# Substitutions in a minibinder against a staphylococcal GNAT-family acetyltransferase

Target, a GNAT-family acetyltransferase from Staphylococcus: MEIKVCRDAAVLARLNEAVHSLHAKAYPDIFKPFNYLDSLDFFQKLLEREEQYFYAVYQGDEAVGYIWFQIISLMETPFRYGMKSLYIHQLSIESNHRQQGHGHALMAFAEHFAEQHGCETVELDYWDKNLSAAFFYEKEGYENLRQYARKKL

Starting minibinder, 67 residues: MKFDTPLARIYIEGDYLYVKTKDGKYYQKLSIKGDIIMALSQNPRIRFYLAEDYGVTINDIEKFLKQ

Co-folded model of the target and the binder:
Amino acid sequence: MEIKVCRDAAVLARLNEAVHSLHAKAYPDIFKPFNYLDSLDFFQKLLEREEQYFYAVYQGDEAVGYIWFQIISLMETPFRYGMKSLYIHQLSIESNHRQQGHGHALMAFAEHFAEQHGCETVELDYWDKNLSAAFFYEKEGYENLRQYARKKL
Amino acid sequence: MKFDTPLARIYIEGDYLYVKTKDGKYYQKLSIKGDIIMALSQNPRIRFYLAEDYGVTINDIEKFLKQ
């Protein structure tokens, strides 16, 4: 198992299908079905940004998952302290490669990356119906800070 | 170029978009390289700081960028 920087939007778009389809199944009124060309365009644009990081985990020559994160530096506001954090946007492992420690390895990589960049915390969000994410992040030591709620009218 | 909201001023200087309080005491600095609106849409932490503490929404930034 090897983790390497990924600058290939086609690889990221291919690997995005797993996490996107999970969300679209759970919230079909929020997420459109996965579309490869839309995903490809999305990652092509994000890869132009210096603060967005993409790493893939490899099994042999095959990328089987990725993590997408960014370093956030927010200045003090009138109401809140400034902070520096690594924010994880997505963690995706192909379904036939799950439960082999790839998710933990990517999280450990991101946490080490955060420490090396002077971040105080690692932060993320996940969708409420994603119970496996909730269990995974609790085991990884994350505490919930904020809820986001909706009422359909 | 600049754009005023009730609580803050939005402007570009160099490769960065700034959101600064009217008294000049507090600010945020955001890279404009690539699609900044897409990047802001993907990061709720930054969005909430801007909206809740500066009164600046993504729509305000879109309006600024269209000028």
């Amino acid at each position: 198992m090897e983790i390497k920087v990924c600058r290939d939007a086609a690889v990221l778009a291919r690997l995005n299908e797993a996490v996107h389809s999970l969300h679209a199944k759970a919230y079909p009124d929020i997420f459109k079905p996965f579309n490869y060309l839309d995903s490809l365009d999305f990652f092509q644009k994000l890869l132009e940004r210096e603060e967005q990081y993409f790493y893939a985990v490899y099994q042999g020559d095959e990328a089987v998952g990725y993590i997408w994160f960014q370093i956030i530096s927010l200045m003090e506001t009138p109401f809140r302290y400034g902070m520096k954090s690594l924010y994880i946007h997505q963690l995706s492992i192909e379904s036939n490669h799950r439960q082999q420690g790839h998710g933990h390895a990517l999280m450990a990589f991101a946490e080490h990356f955060a420490e090396q960049h002077g971040c105080e915390t690692v932060e993320l969000d996940y969708w409420d119906k994603n119970l496996s994410a909730a269990f995974f992040y609790e085991k990884e030591g994350y505490e919930n800070l904020r809820q986001y709620a909706r009422k359909k009218l | 170029m600049k754009f005023d909201t009730p609580l803050a001023r939005i402007y570009i200087e160099g490769d960065y978009l700034y959101v600064k309080t009217k008294d000049g005491k507090y600010y945020q600095k955001l890279s404009i390289k690539g699609d900044i609106i897409m990047a802001l849409s993907q990061n709720p932490r930054i969005r909430f700081y801007l909206a809740e503490d500066y009164g600046v929404t993504i729509n305000d930034i879109e309006k600024f960028l269209k000028q």

The site spans a target helix bearing Phe42, Lys45 and Leu46, the adjoining Arg49, several strands, and a loop from Met75 to Arg80. Binder helix 1 meets the target helix, while binder strand 4 and helix 2 contact the loop. All structures and binding effects here are computed, not measured.

Each design is compared with the parent sequence, the best so far. Residues belong to the binder unless labelled as the target's.

## 1. Pro44→Trp + Tyr54→Phe

Pro44→Trp + Tyr54→Phe makes predicted binding weaker. In the parent sequence, Pro44 rests on target Tyr87 and Tyr54 on target Thr77. The variant cannot be placed reliably, and neither substitution can be blamed individually.

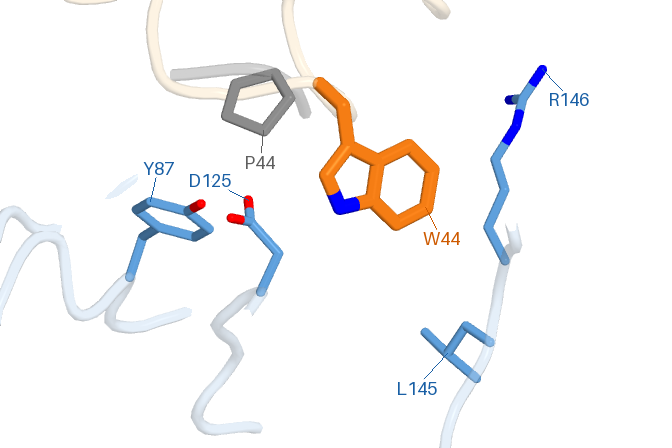
Pro44→Trp near target Tyr87 and Asp125, with the old side chain gray, the new one orange and target residues blue. In every panel, a dashed line is a polar contact in that particular model; the description keeps to bonds found in a majority of the models.

## 2. Ser31→Tyr + Asp35→Glu

Ser31→Tyr + Asp35→Glu is computed to reduce affinity. Ser31 hydrogen-bonds through its backbone to target Arg49, while Asp35 only grazes target Lys45 and Arg49. Tyrosine may crowd this edge, but no dependable structure confirms it.

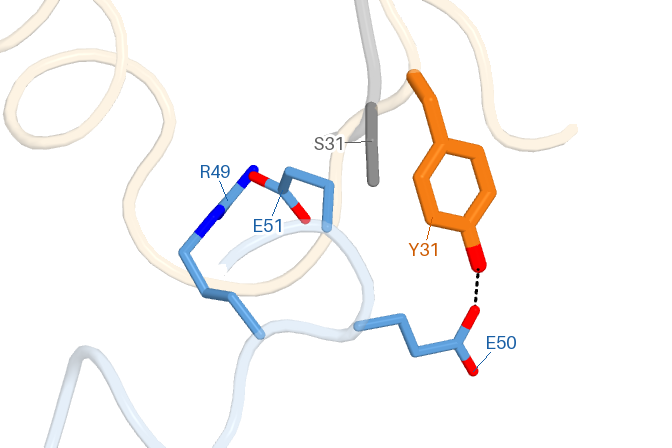
Ser31→Tyr beside target Arg49, Glu50 and Glu51.

## 3. Ala39→Leu + Asp53→Glu

For modelled binding, Ala39→Leu + Asp53→Glu is harmful. Ala39 lies against target Arg49; Asp53 hydrogen-bonds to target Thr77 and pairs with target Arg80. Either larger side chain might fit poorly, although the variant's placement is uncertain.

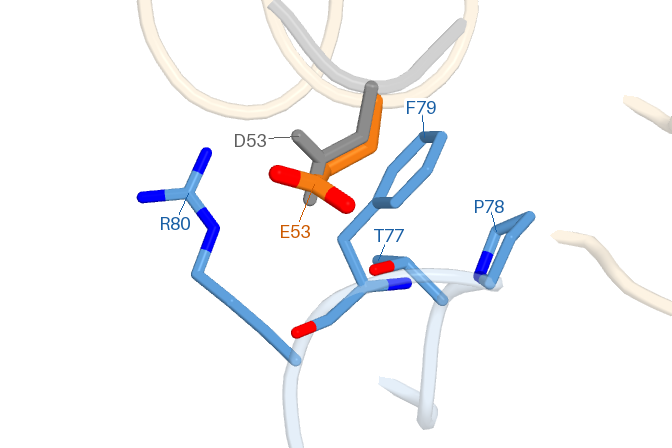
Asp53→Glu with target Thr77, Phe79 and Arg80.

## 4. Asp53→Asn + Tyr54→His

Following Asp53→Asn + Tyr54→His, the complex shows impaired predicted binding. Both original residues contact target Thr77. The new contacts are unresolved, but neutral asparagine cannot keep the salt bridge to target Arg80, a plausible cost.

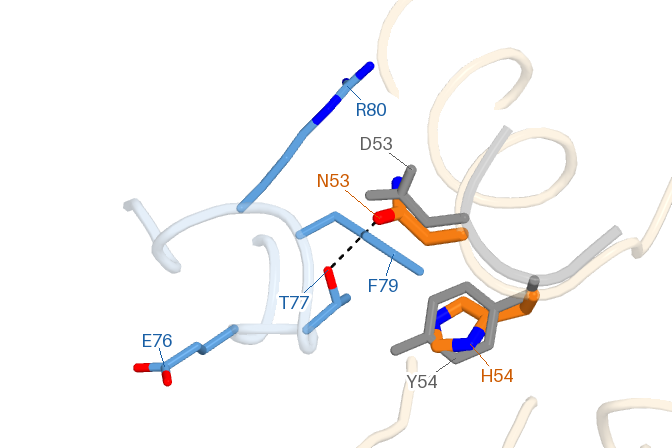
Asp53→Asn + Tyr54→His near target Thr77, Phe79 and Arg80.

## 5. Tyr26→Phe

The Tyr26→Phe variant is expected to bind about as strongly as the parent sequence. Either ring on strand 4 covers target Glu76, Thr77 and Pro78, suggesting that the hydroxyl adds little. Tyr26 stays.

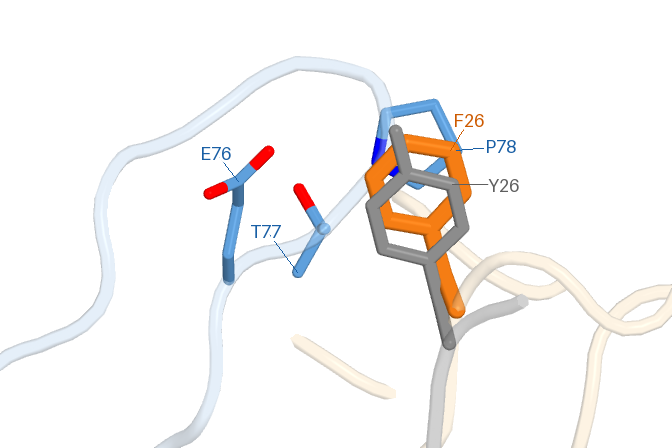
Tyr26→Phe against target Glu76, Thr77 and Pro78.

## 6. Asp35→Trp + Ala39→Arg

With Asp35→Trp + Ala39→Arg, the design is predicted to bind more weakly than the parent sequence. Both positions border target Arg49, which could repel an incoming arginine. No trustworthy arrangement emerges, and the starting sequence remains the parent.

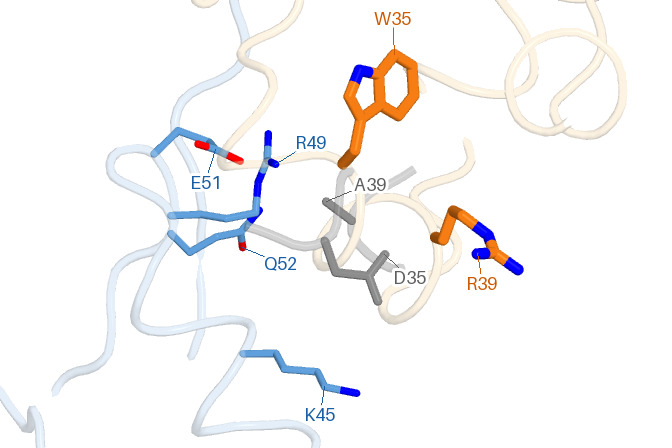
Asp35→Trp + Ala39→Arg near target Lys45, Arg49 and Glu51.

## 7. Met38→Ala + Thr57→Asp

Met38→Ala + Thr57→Asp makes computed binding weaker. Met38 nestles against target Phe42, Lys45 and Leu46, whereas loop residue Thr57 has no persistent partner. Lost hydrophobic packing is a likely cause, though the variant's geometry is undetermined and neither change is isolated.

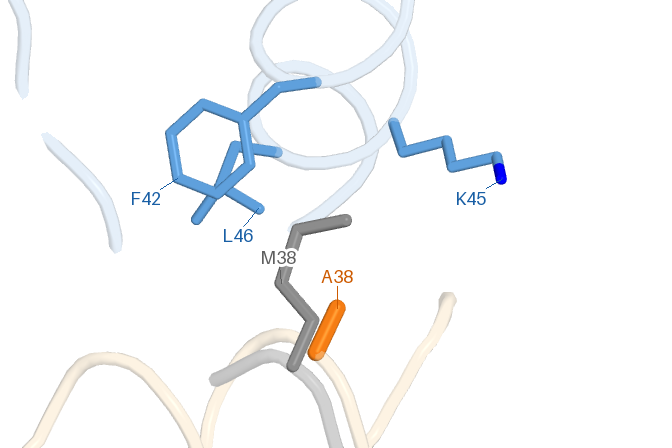
Met38→Ala facing target Phe42, Lys45 and Leu46.

## 8. Ala39→Glu + Gln42→Phe

Ala39→Glu + Gln42→Phe is an affinity-enhancing change in the model. On helix 1, Glu39 keeps alanine's contact with target Arg49, adding a salt bridge to it and a hydrogen bond to target Gln70, despite the like charge of nearby target Glu51.

Binder Phe42 meets target Phe42 and Trp68, as glutamine does, but gives up a backbone hydrogen bond to target His89. Charge pairing and an aromatic ring among aromatic neighbours may both help. Both substitutions are carried forward.

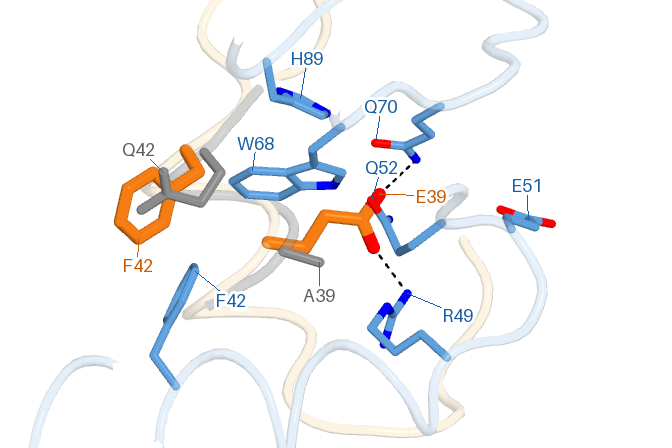
Ala39→Glu + Gln42→Phe among target Phe42, Arg49, Trp68 and Gln70.

## 9. Tyr26→Arg + Ser31→Gln

Tyr26→Arg + Ser31→Gln is harmful to predicted binding. Gln31 engages target Arg49 and Glu50 more closely than serine, but Arg26 loses the ring's contact with target Glu76. Neighbouring Gln28 also loses its hydrogen bonds to the backbone of target Ser73 and Met75. These losses may outweigh the gains.

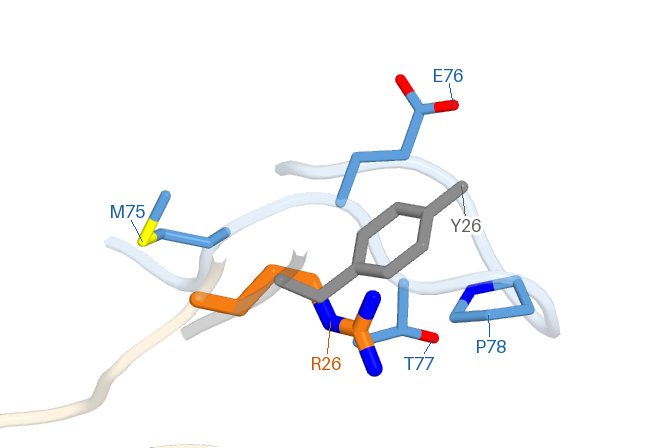
Tyr26→Arg beside target Glu76, Thr77 and Pro78.

## 10. Ile36→Leu + Tyr54→Phe

Following Ile36→Leu + Tyr54→Phe, the complex shows improved modelled binding. Position 36 still brushes target Arg49, and the ring at 54 still lies on target Thr77, so the direct contacts do not explain the gain. Glu39 is no longer close to target Glu51, possibly easing repulsion. Both substitutions join the parent sequence.

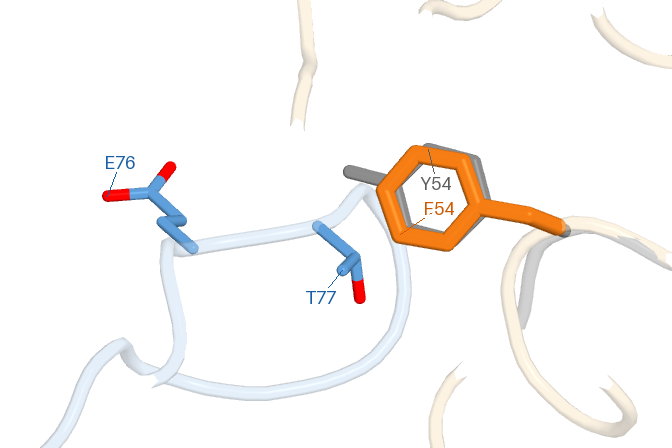
Tyr54→Phe near target Glu76 and Thr77.

## 11. Tyr49→Phe

The Tyr49→Phe variant is expected to bind the target more weakly. The ring on helix 2 stays against target Leu74 and Thr77, but loses contact with target Arg80 and the hydrogen bond to the target Met75 backbone. This hydroxyl therefore appears useful.

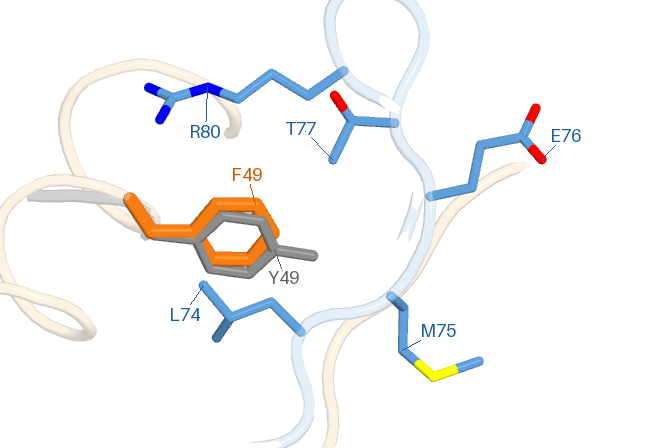
Tyr49→Phe with target Leu74, Met75, Thr77 and Arg80.

## 12. Tyr49→Gln + Glu52→Asp

With Tyr49→Gln + Glu52→Asp, computed binding is far weaker than for the parent sequence. Gln49 keeps the hydrogen bond to target Met75, and Asp52 keeps the salt bridges to target Arg80 and Arg146. However, position 49 loses target Leu74 and the binder shifts, suggesting that polar contacts alone are insufficient.

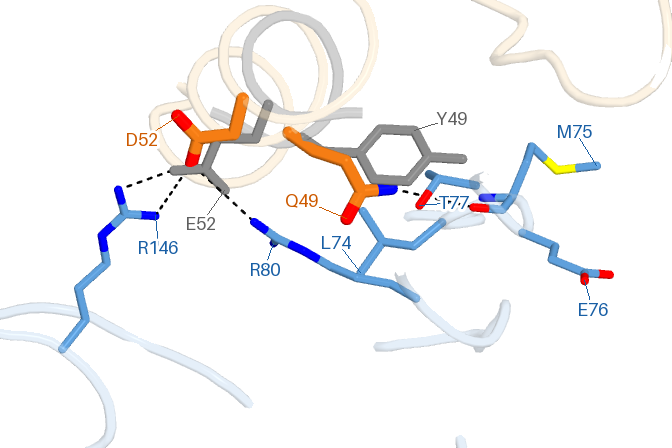
Tyr49→Gln + Glu52→Asp near target Leu74, Met75, Arg80 and Arg146.

## 13. Tyr49→Gln

Tyr49→Gln alone makes predicted binding far weaker. Glutamine touches target Thr77 but neither covers target Leu74 nor bonds to target Met75. A large loss thus occurs without Asp52, and the smaller penalty for phenylalanine implies that the ring matters as well as the hydroxyl. Tyr49 stays.

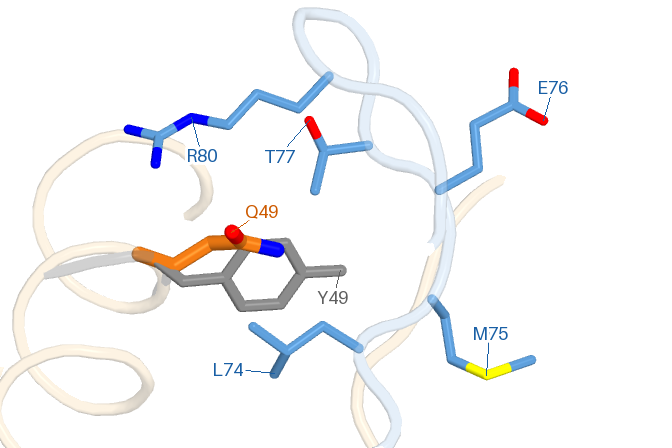
Tyr49→Gln beside target Leu74, Met75 and Thr77.

## 14. Pro44→Trp

Pro44→Trp is computed to enhance affinity. Proline, at the start of helix 2, only skims target Tyr87 and Asp125. Tryptophan lies against that aspartate and hydrogen-bonds to it, presumably through the indole NH, which seems to outweigh packing lost by Asn43, Arg45 and Phe48.

Trp44 is carried forward. The parent sequence now contains both substitutions rejected in design 1, so their effect apparently depends on the surrounding sequence.

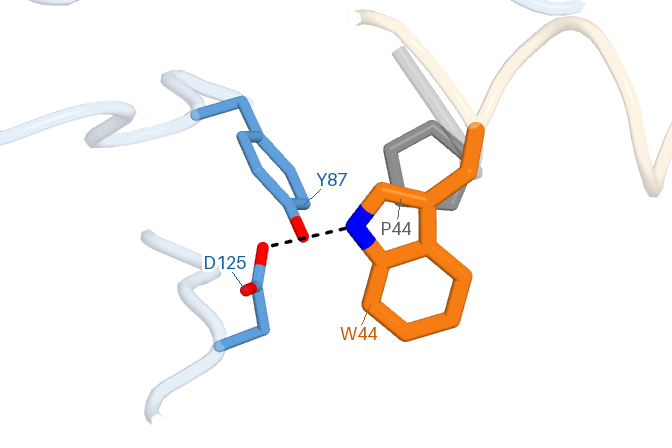
Pro44→Trp with target Tyr87 and Asp125.

## 15. Gln28→Leu + Arg45→Ile

For modelled binding, Gln28→Leu + Arg45→Ile is very harmful. Leu28 still touches target Leu74, and Ile45 target Tyr87. Nonpolar side chains, however, cannot reproduce Gln28's hydrogen bonds to the target backbone or Arg45's salt bridge to target Glu123. Tyr49 also loses its bond to target Met75. Any of these losses could contribute.

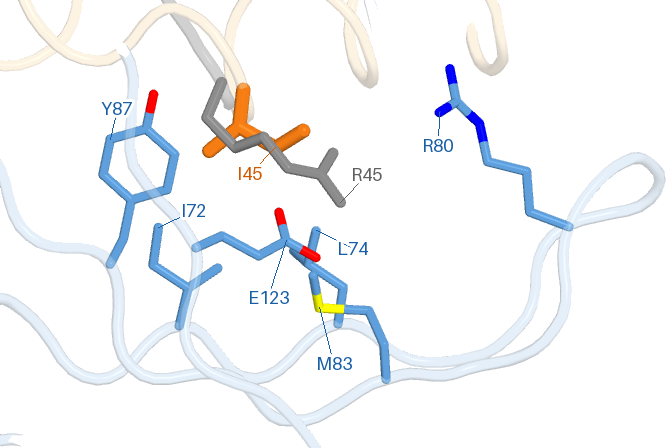
Arg45→Ile near target Arg80, Tyr87 and Glu123.

## 16. Glu39→Arg

Following Glu39→Arg, predicted binding is severely impaired. Glutamate bonds to target Arg49 and Gln70, whereas the arginine variant has no reliable placement. Charge reversal probably turns attraction to target Arg49 into repulsion, consistent with design 6.

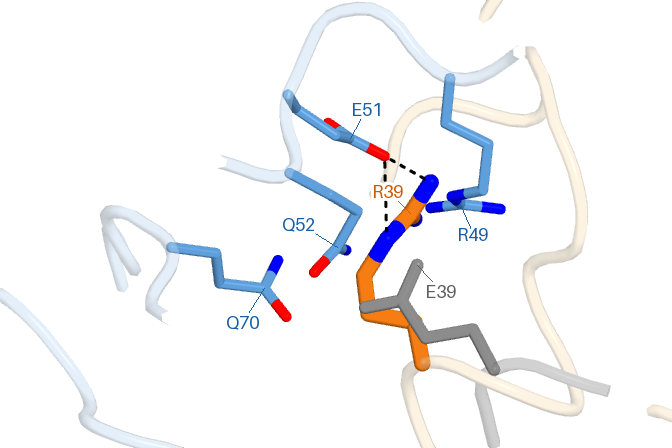
Glu39→Arg among target Arg49, Glu51 and Gln70.

## 17. Met38→Leu + Thr57→Ser

All told, the Met38→Leu + Thr57→Ser variant is expected to bind much like the parent sequence. Leucine keeps methionine's contacts with target Phe42 and Lys45 but misses target Leu46; position 57 remains unengaged. Another sizeable hydrophobic residue seems adequate at 38. Neither substitution is adopted.

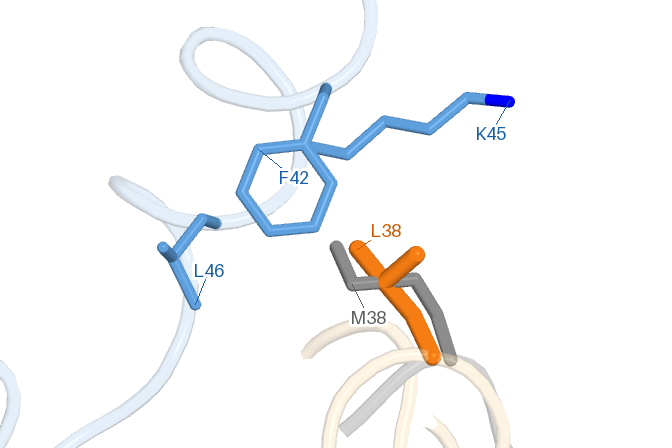
Met38→Leu facing target Phe42, Lys45 and Leu46.

## 18. Glu39→Leu + Phe42→Gln

With Glu39→Leu + Phe42→Gln, the design is predicted to bind far more weakly than the parent sequence. Leu39 contacts target Gln70 and Ile72 instead of pairing with target Arg49. Gln42 gains hydrogen bonds to target Tyr87 and His89 but leaves target Phe42, Leu46 and Trp68. The binder shifts, and Ser31 and Lys33 lose backbone hydrogen bonds to target Arg49. The new contacts apparently fail to compensate, though the two effects cannot be separated.

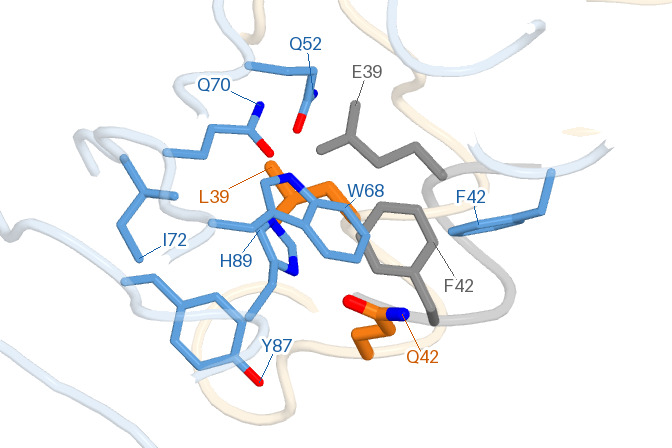
Glu39→Leu + Phe42→Gln among target Phe42, Trp68, Gln70 and His89.

## The resulting design and the target's preferences

The best design is design 14, which carries Ile36→Leu + Ala39→Glu + Gln42→Phe + Pro44→Trp + Tyr54→Phe and has far stronger predicted binding than the start.

Final sequence: MKFDTPLARIYIEGDYLYVKTKDGKYYQKLSIKGDLIMELSFNWRIRFYLAEDFGVTINDIEKFLKQ

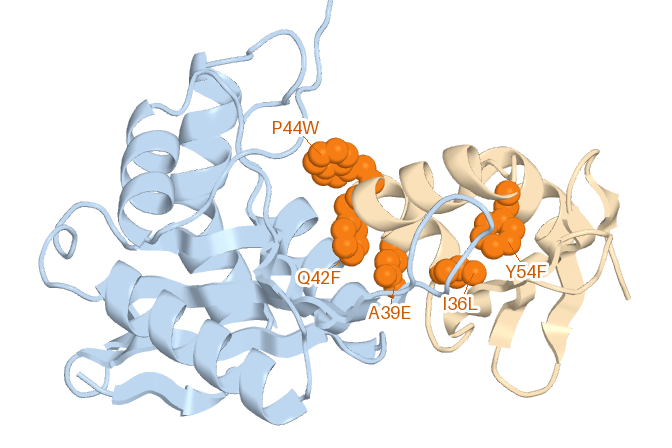
The whole final complex, with the target pale blue, the binder pale orange and side chains that differ from the start as orange spheres.

On helix 1, the predictions favor glutamate at 39 opposite target Arg49, with a sizeable hydrophobic residue at 38 and phenylalanine at 42 around target Phe42. On helix 2, they favor tryptophan at 44 to reach target Asp125, at least in this background, and tyrosine at 49 for both ring and hydroxyl.

Paired substitutions give less direct support for a ring at 26, Leu36, Phe54, and the polar anchors Gln28, Arg45 and Asp53; the case for Phe42 likewise rests on pairs. The predictions argue against a positive charge at 39, losing either feature of Tyr49 and, more tentatively, truncating Met38 or stripping the anchors of their charges and hydrogen bonds.